# Designing a nanobody against a molybdopterin synthase subunit

An arginine stands on a strand of the target, its long, charged side chain sharing the binding site with hydrophobic residues and a pair of acidic ones. The target is the sulfur carrier subunit of molybdopterin synthase from Alphaproteobacteria, and the binder is a 123-residue nanobody. All structures and binding effects described here are computed, and none has been measured.

Target sequence: MKVGFYGQIERPFGGPAEISVPEVGMSVAALRRLLAGRYEAEAILERTVRAAVNDEIVLETHIVYPVDTVEFMSPVSGG

Starting nanobody: EVQLVESGGGLVQPGGSLTLSCAASGFSVGTSDMAWYRQAPGKKRELVAYIDSGGDAFYMDSVKGRFTISRDNAKNSVYLQMNSLRAEDTAVYYCAKIVFDTYHNPGGSYYYWGQGTLVTVSS

Co-folded model of the target and the binder:
């Protein structure tokens, strides 16, 4: 599964990531916890970081699968 | 009834600017999750910019620093200011309202779309 990062949230990851996800899937919330631990990137857990799956904005309970593309976005500071 | 009407598209030279407008009715933009998407010929529709119900703005890397999403609650409208336009920005631009529908577990979303406005960036 490909994971992209946009905005300041990209800094701890250094670019896109490739993540192994179970065929049964995992929630966006669980994916955040995995990324936070693996990359020591607690910022991914912040409420202001939004998730899109296959270009669709989704909630934390959304299930992602190995074929999905996931994008995390931080807001633009200062307006 | 939810309605979204885009305007402001047109022909512009590379490096130029355009402002797109999305006039909304049937709901309040100031408490809604709103987005701009675009679809270039032969490509799938892609997210460009998103403004959440709290007013925070989010951008894809392809437009970051060049495009600005904003809203005017008094006019019940959403805008996309497009600067430093490039040929690859040529597309039909769609305004969207996003509703997070708890009926579609897990965490699905439902979109209302406008009819689109064409932006052409050409010499």
């Amino acid at each position: 599964m490909k994971v992209g990062f946009y905005g300041q949230i990209e800094r701890p990851f250094g670019g896109p990531a490739e993540i192994s996800v179970p065929e049964v899937g995992m929630s966006v919330a669980a994916l955040r916890r995995l990324l936070a631990g693996r990359y020591e990137a607690e910022a991914i857990l912040e409420r202001t970081v939004r998730a899109a799956v296959n270009d669709e904005i989704v909630l934390e309970t959304h299930i992602v699968y190995p074929v999905d593309t996931v994008e995390f976005m931080s807001p633009v500071s200062g307006g | 009834e939810v309605q979204l009407v885009e305007s402001g598209g047109g022909l512009v030279q590379p490096g130029g600017s355009l402002t797109l407008s999305c006039a909304a009715s049937g709901f309040s933009v100031g408490t809604s999750d709103m987005a701009w998407y675009r679809q270039a010929p032969g490509k799938k529709r892609e997210l460009v910019a998103y403004i959440d119900s709290g007013g925070d703005a989010f951008y894809m890397d392809s437009v970051k620093g060049r495009f600005t999403i904003s809203r005017d609650n008094a006019k019940n409208s959403v805008y996309l200011q497009m600067n430093s336009l490039r040929a690859e920005d040529t597309a039909v631009y769609y305004c969207a309202k996003i509703v997070f529908d708890t009926y579609h577990n897990p965490g699905g979303s439902y979109y209302y779309w406008g009819q689109g406005t064409l932006v052409t960036v050409s010499s």

Numbering runs sequentially along each chain, without an antibody scheme. At the start, the nanobody's CDR2 loop lies against the target's R50 and its M73 to V76 stretch, while CDR3 follows the target from E56 to I63. Framework residues meet target Y6, D55 and M73. Each design is made from the baseline, the best design so far, and compared with it.

## 1. Y50D/G107N

Is the Y50D/G107N variant a stronger binder?

Result: No, it is predicted to be far weaker, and the baseline stays.

Binder Y50 rests against target R50 and I57, while the backbone of binder G107 hydrogen-bonds to target L59 and T61. The variant cannot be placed reliably, so neither substitution can be singled out.

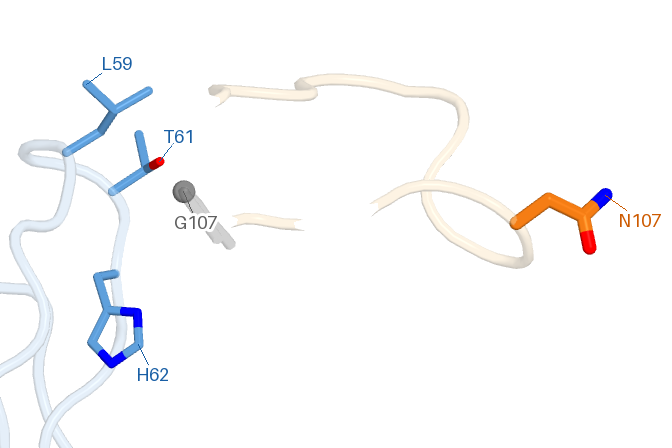
G107N is overlaid on the earlier pose, with the old residue gray, the new one orange and target L59, T61 and H62 blue. These views use one predicted model apiece and draw its polar contacts as dashes; the discussion ignores those that don't recur across predictions.

## 2. G107W

Which direction does binding move with G107W?

Result: Downward, by prediction, so glycine stays.

Tryptophan leans on target H62 and bonds to it through its own backbone, but the hydrogen bonds to target L59 and T61 disappear. Having no side chain probably lets glycine bring CDR3 close enough to make them.

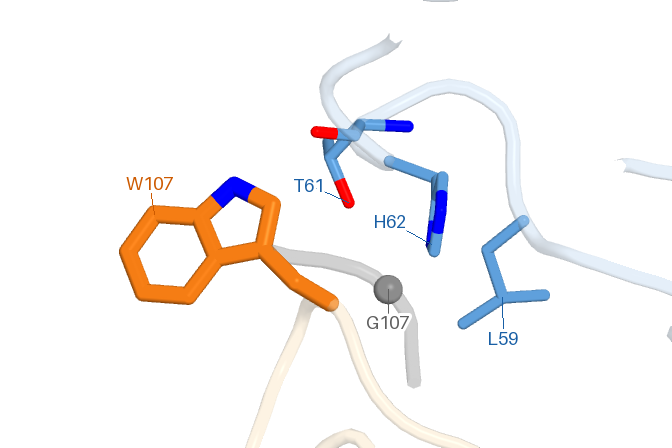
G107W is shown with target L59, T61 and H62.

## 3. S109T/Y111L

Will the target be bound less tightly after S109T/Y111L?

Result: Yes, far less tightly in the model, and both substitutions are dropped.

In the baseline, binder S109 and Y111 both touch target E56 and hydrogen-bond to the backbone of target I57. Leucine lacks a hydroxyl and threonine adds a branch. Either might upset those bonds, but there is no trustworthy pose to check.

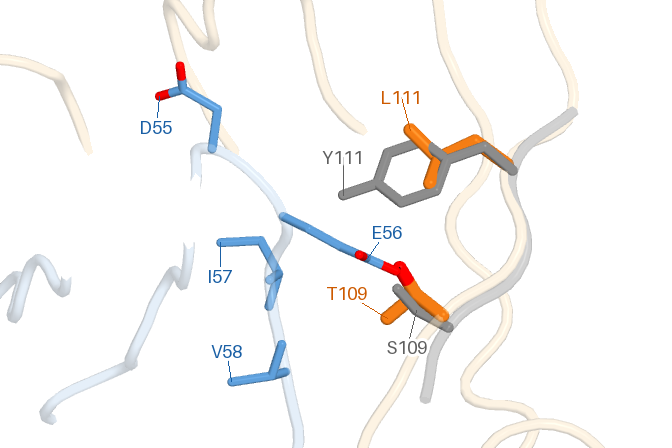
S109T/Y111L is shown with target D55, E56, I57 and V58.

## 4. G107V

Does G107V leave the nanobody's affinity intact?

Result: No, predicted affinity drops, and the baseline holds.

Valine loses glycine's backbone bonds to target L59 and T61 and finds no lasting contact in return. It is much smaller than tryptophan, which suggests that even a modest side chain is awkward here.

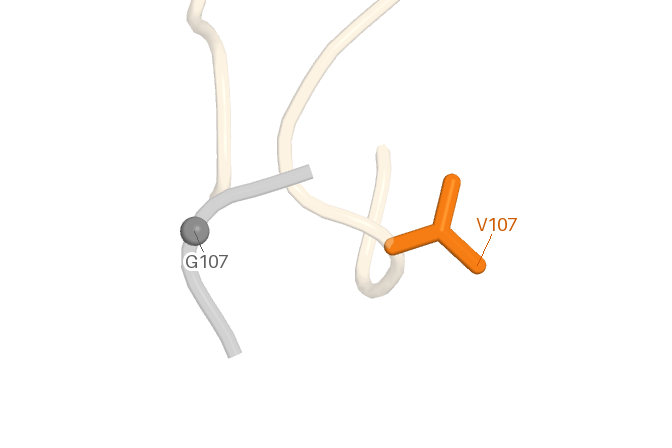
G107V is shown with the old binder laid onto the new pose and no target residue near enough to draw.

## 5. Y50L

Is the Y50L variant a stronger binder?

Result: No, it is predicted to bind about as well, so tyrosine stays.

Leucine touches target R50 and I57 just as tyrosine does, so hydrophobic bulk seems sufficient without a ring. Nearby, binder D33 gains a salt bridge to target R50, while binder D52 stops resting against that arginine.

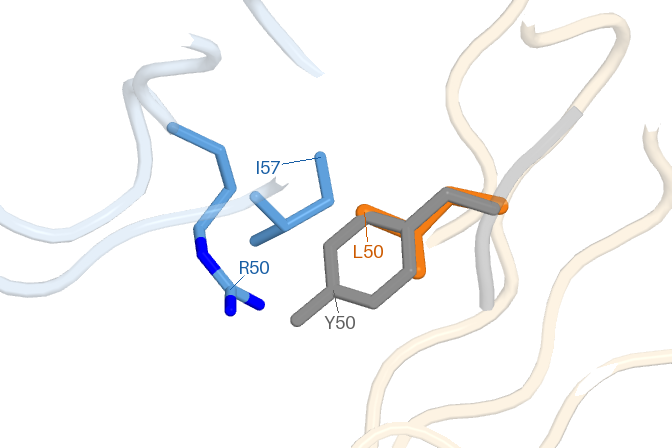
Y50L is shown with target R50 and I57.

## 6. F100I/P106S

Which direction does binding move with F100I/P106S?

Result: Steeply downward in the prediction, and the pair is discarded.

Binder F100 covers the hydrophobic run of target I57, V58 and L59, and binder P106 meets target T61 and I63. No dependable pose emerges for the variant. Less hydrophobic cover or a more flexible CDR3 could each be responsible.

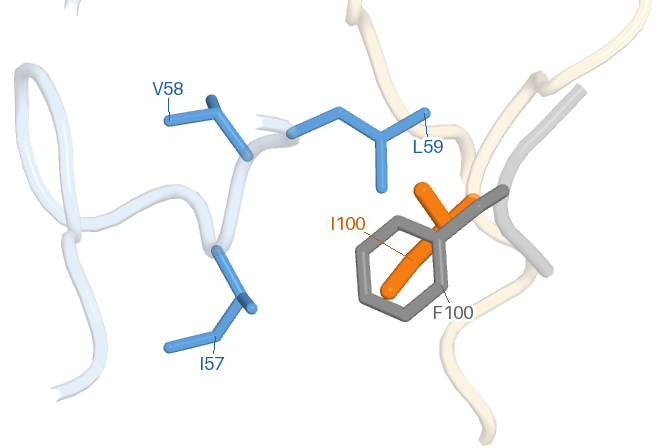
F100I is shown with target I57, V58 and L59.

## 7. N105G/G107E

Will the target be bound less tightly after N105G/G107E?

Result: Yes, looser binding is predicted, so neither substitution is kept.

Binder N105 only grazes target T61, and glycine gives that up. Glutamate at 107 lies against target H62 without the backbone bonds to L59 and T61. The same loss accompanies tryptophan and valine, although N105G may also contribute here.

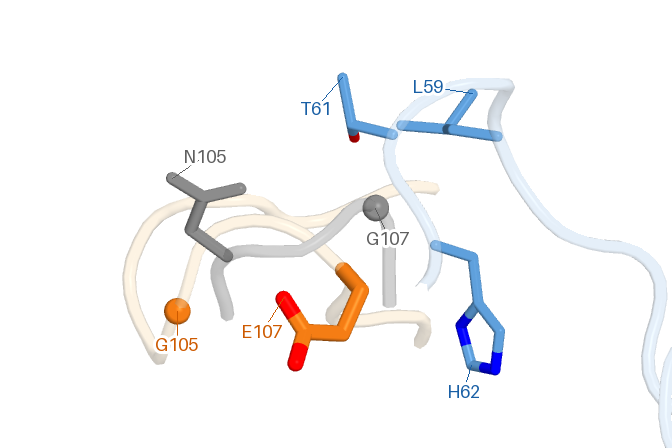
N105G/G107E is shown with target L59, T61 and H62.

## 8. F58Y

Does F58Y leave the nanobody's affinity unchanged?

Result: No, predicted affinity actually increases, and this design becomes the baseline.

The CDR2 ring keeps its place among target R50, M73, S74 and P75. Tyrosine also reaches target T48 and hydrogen-bonds to its backbone. The added hydroxyl is the likely cause, since it finds a polar partner at no cost to the ring's contacts.

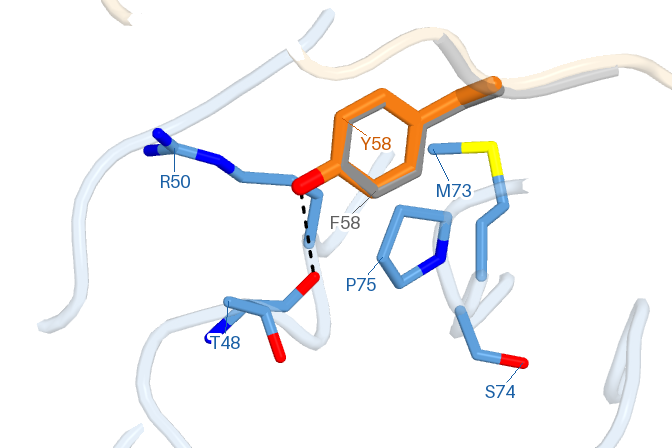
F58Y is shown with target T48, R50, M73, S74 and P75.

## 9. D56R/G108R

Is the D56R/G108R variant a stronger binder?

Result: Yes, it is predicted to be stronger, and both substitutions join F58Y in the baseline.

Binder D56 touches only target P75, whereas the longer arginine also reaches T48. Binder position 108 trades a faint contact with target H62 for one with L59. The clearer change is at 56, but the gain belongs to the pair, which also makes the nanobody more positive.

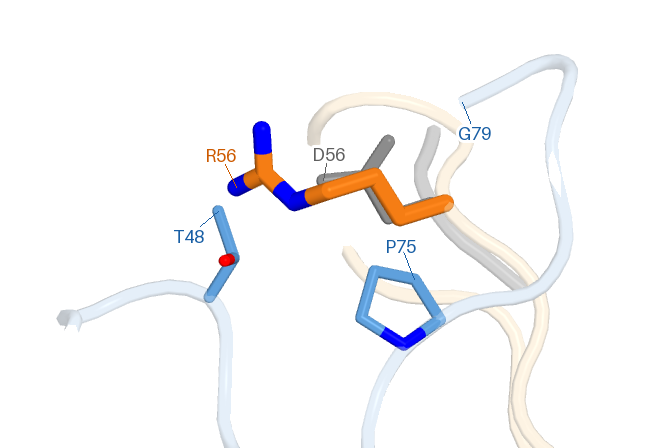
D56R is shown with target T48, P75 and G79.

## 10. R56Q

Which direction does binding move with R56Q?

Result: Downward, as computed, so arginine stays.

Glutamine keeps the contact with target P75 but loses T48. Elsewhere, framework Y37 no longer rests against target D55. Either loss might account for the decline.

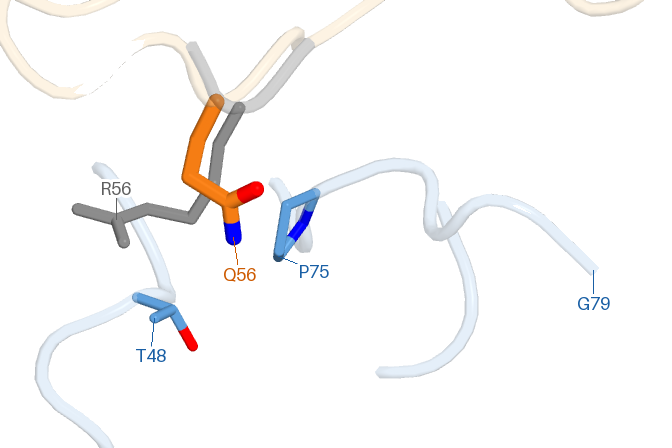
R56Q is shown with target T48, P75 and G79.

## 11. S109L

Will the target be bound less tightly after S109L?

Result: Yes, far less tightly by prediction, and serine is retained.

Leucine exchanges serine's hydrogen bond to the target I57 backbone for hydrophobic contact with I57 and L59. Framework contacts shift too: binder Y37 lets go of target D55, binder L47 bonds to that aspartate's backbone instead, and binder E46 brings a like charge near it. The larger side chain seems to displace the nanobody.

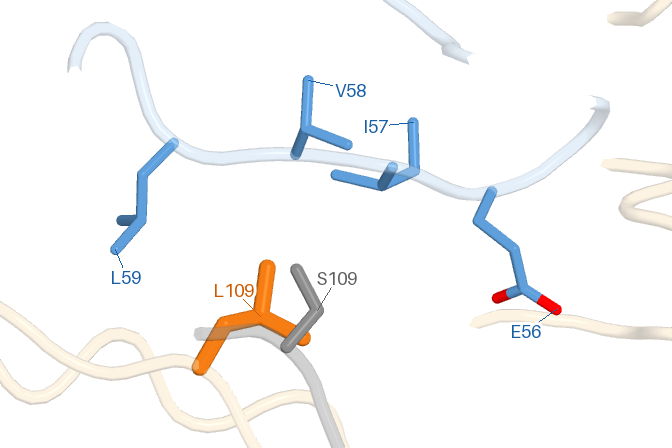
S109L is shown with target E56, I57, V58 and L59.

## 12. S109I

Does S109I leave the nanobody's affinity intact?

Result: No, computed affinity drops, and the baseline is unchanged.

Isoleucine touches target V58 and L59 but also forfeits the bond to I57, with much the same rearrangement around target D55. The penalty is smaller than leucine's, yet in both designs hydrophobic contact appears a poor replacement for a small, well-placed hydroxyl.

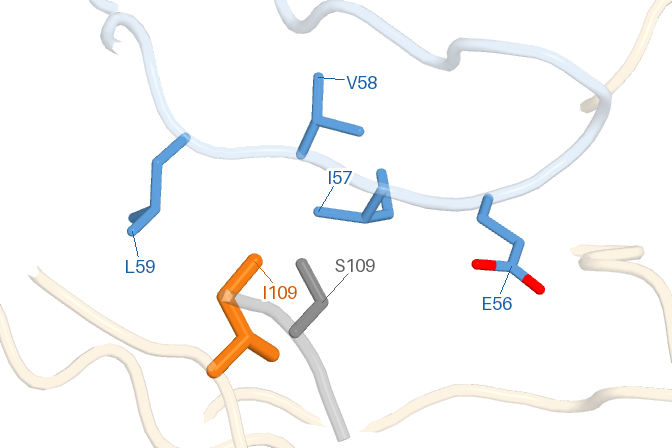
S109I is shown with target E56, I57, V58 and L59.

## 13. G55H/F100W

Is the G55H/F100W variant a stronger binder?

Result: No, it is modelled as far weaker and is set aside.

Binder position 55 has no stable target contact before or after, and tryptophan covers target I57, V58 and L59 as phenylalanine does. The backbone of binder L47 loses its bond to target D55, but the contacts hardly explain so large a fall.

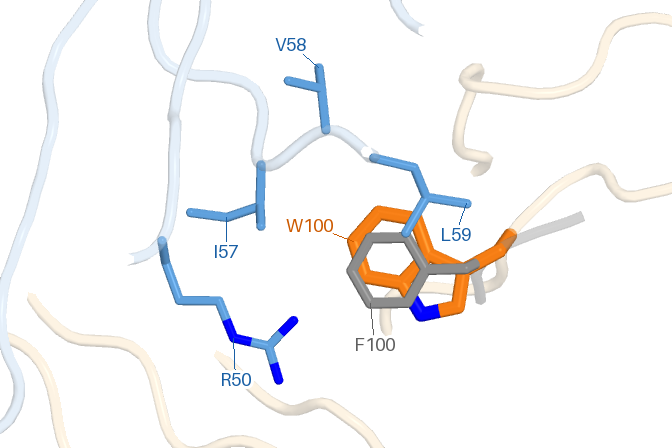
F100W is shown with target R50, I57, V58 and L59.

## 14. D33Q/Y58V

Which direction does binding move with D33Q/Y58V?

Result: Sharply downward in the model, so the baseline stands.

Binder D33, in CDR1, only brushes target R50, whereas binder Y58 spans target T48, R50 and M73 to P75. The variant has no credible placement. Losing the ring is the likelier cause, though this design does not separate the substitutions.

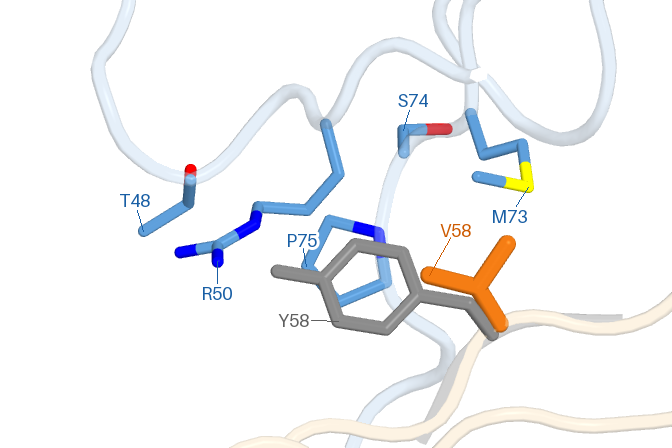
Y58V is overlaid on the earlier pose beside target T48, R50, M73, S74 and P75.

## 15. Y58Q

Will the target be bound less tightly after Y58Q?

Result: Yes, far looser binding is expected, and tyrosine stays.

This substitution alone leaves the nanobody without a reliable pose. Glutamine can form hydrogen bonds, but it lacks the broad face that tyrosine presents to target R50, M73 and P75. The aromatic ring therefore appears to be an anchor.

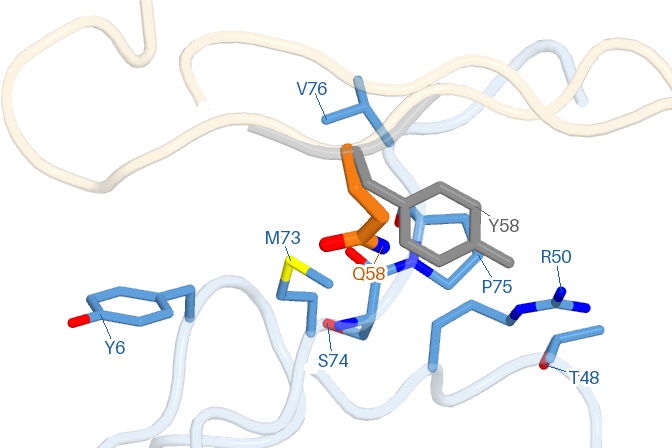
Y58Q is overlaid on the earlier pose beside target Y6, T48, R50 and M73 to V76.

## 16. F100Y/D101I

Does F100Y/D101I leave the nanobody's affinity intact?

Result: No, predicted affinity drops, and neither substitution is carried forward.

Tyrosine gains a hydrogen bond to target R50 and keeps I57 and L59, but loses V58. Binder position 101 skims target L59 either way. The new bond may not repay the lost hydrophobic contact, or D101I may disturb the loop.

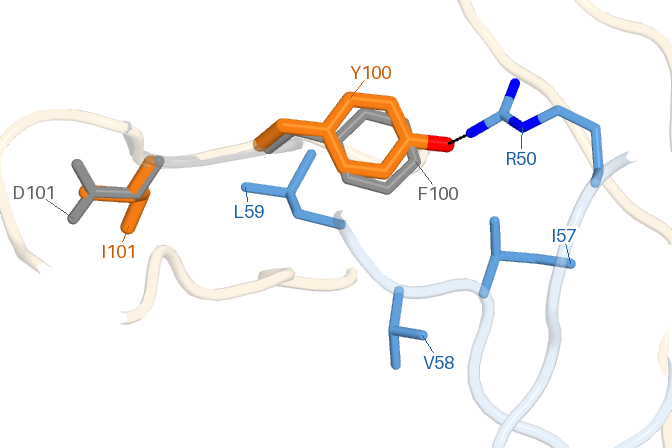
F100Y/D101I is shown with target R50, I57, V58 and L59.

## 17. R56N

Is the R56N variant a stronger binder?

Result: No, it is computed to bind about as well, and the baseline keeps arginine.

Asparagine makes only light contact with target T48 and P75, so neither arginine's length nor its charge seems essential. It retains a trace of the T48 contact that glutamine loses, but the contacts do not clearly explain why the two amides differ.

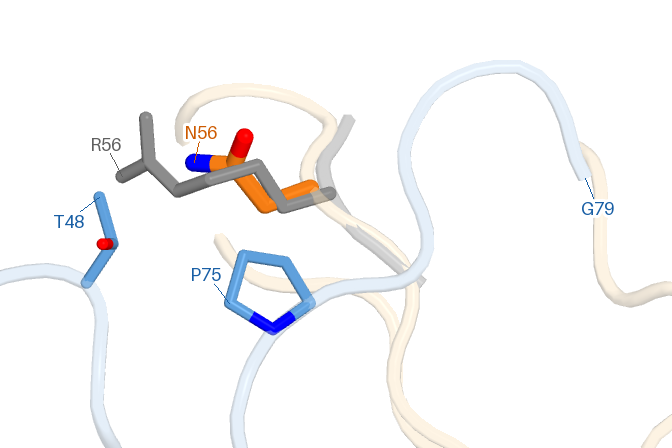
R56N is shown with target T48, P75 and G79.

## 18. A57T/Y58F

Which direction does binding move with A57T/Y58F?

Result: Downward, by prediction, so the pair is rejected.

Threonine preserves alanine's backbone hydrogen bond with target V76. Phenylalanine keeps the ring's other contacts but neither touches nor bonds to target T48. This reverses design 8, making the missing hydroxyl the probable cause, though A57T is not tested alone.

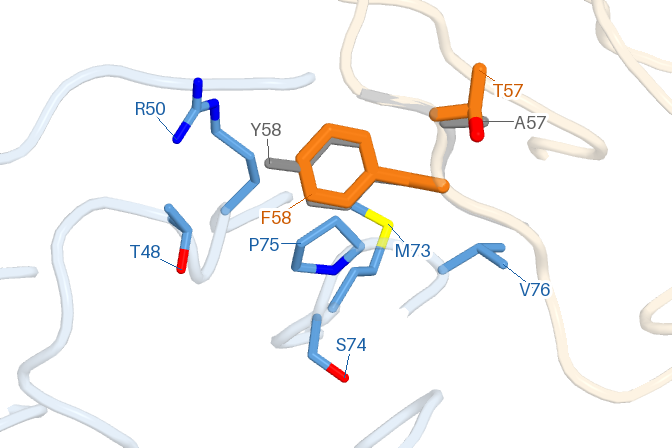
A57T/Y58F is shown with target T48, R50 and M73 to V76.

## 19. F100W/Y111R

Will the target be bound less tightly after F100W/Y111R?

Result: Yes, far less tightly in the prediction, and the baseline remains.

The variant finds no convincing pose. Tryptophan enlarges the ring lying over target I57 to L59, while arginine replaces the tyrosine that touches target E56 and bonds to the I57 backbone. Either could unsettle CDR3.

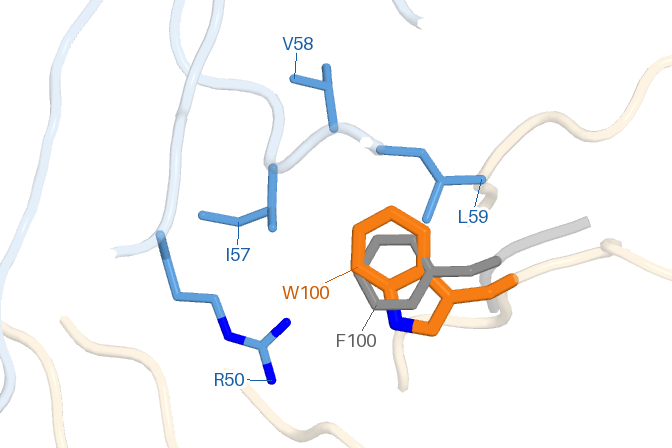
F100W is shown with target R50, I57, V58 and L59.

## What the target wants

The best design is design 9, carrying D56R/F58Y/G108R. It is predicted to bind far better than the start, with moderate confidence in the modelled interface.

Final nanobody: EVQLVESGGGLVQPGGSLTLSCAASGFSVGTSDMAWYRQAPGKKRELVAYIDSGGRAYYMDSVKGRFTISRDNAKNSVYLQMNSLRAEDTAVYYCAKIVFDTYHNPGRSYYYWGQGTLVTVSS

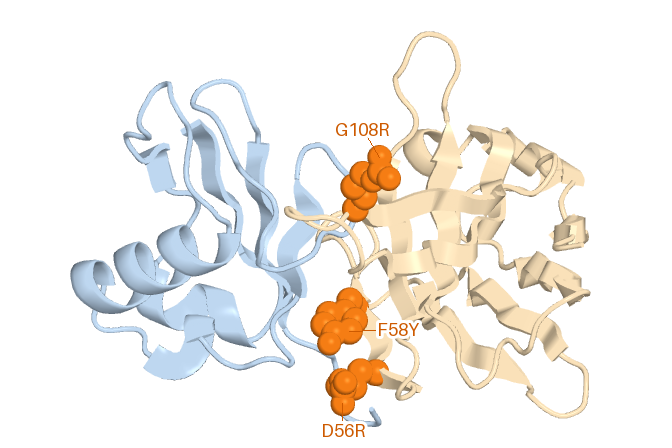
The final complex shows the target in pale blue and the nanobody in pale orange, with the D56R/F58Y/G108R side chains as orange spheres.

In CDR2, the predictions favor tyrosine at binder position 58, its ring against target R50 and M73 to P75 and its hydroxyl bonded to the T48 backbone. Binder position 50 accepts tyrosine or leucine. Arginine or asparagine suits 56 better than glutamine, and arginine at 108 is supported only as part of a pair.

In CDR3, they favor glycine at 107 and serine at 109, small residues that hydrogen-bond to the target's I57 to T61 stretch. Binder F100 and Y111 are best kept too, though each is only ever replaced alongside another substitution. Framework Y37 and L47 complete the interface at target D55.

The predictions argue against removing the ring at binder position 58, adding a side chain at 107 or placing a bulky hydrophobic residue at 109. On this target, they favor keeping backbone hydrogen bonds over trading them for extra hydrophobic contact.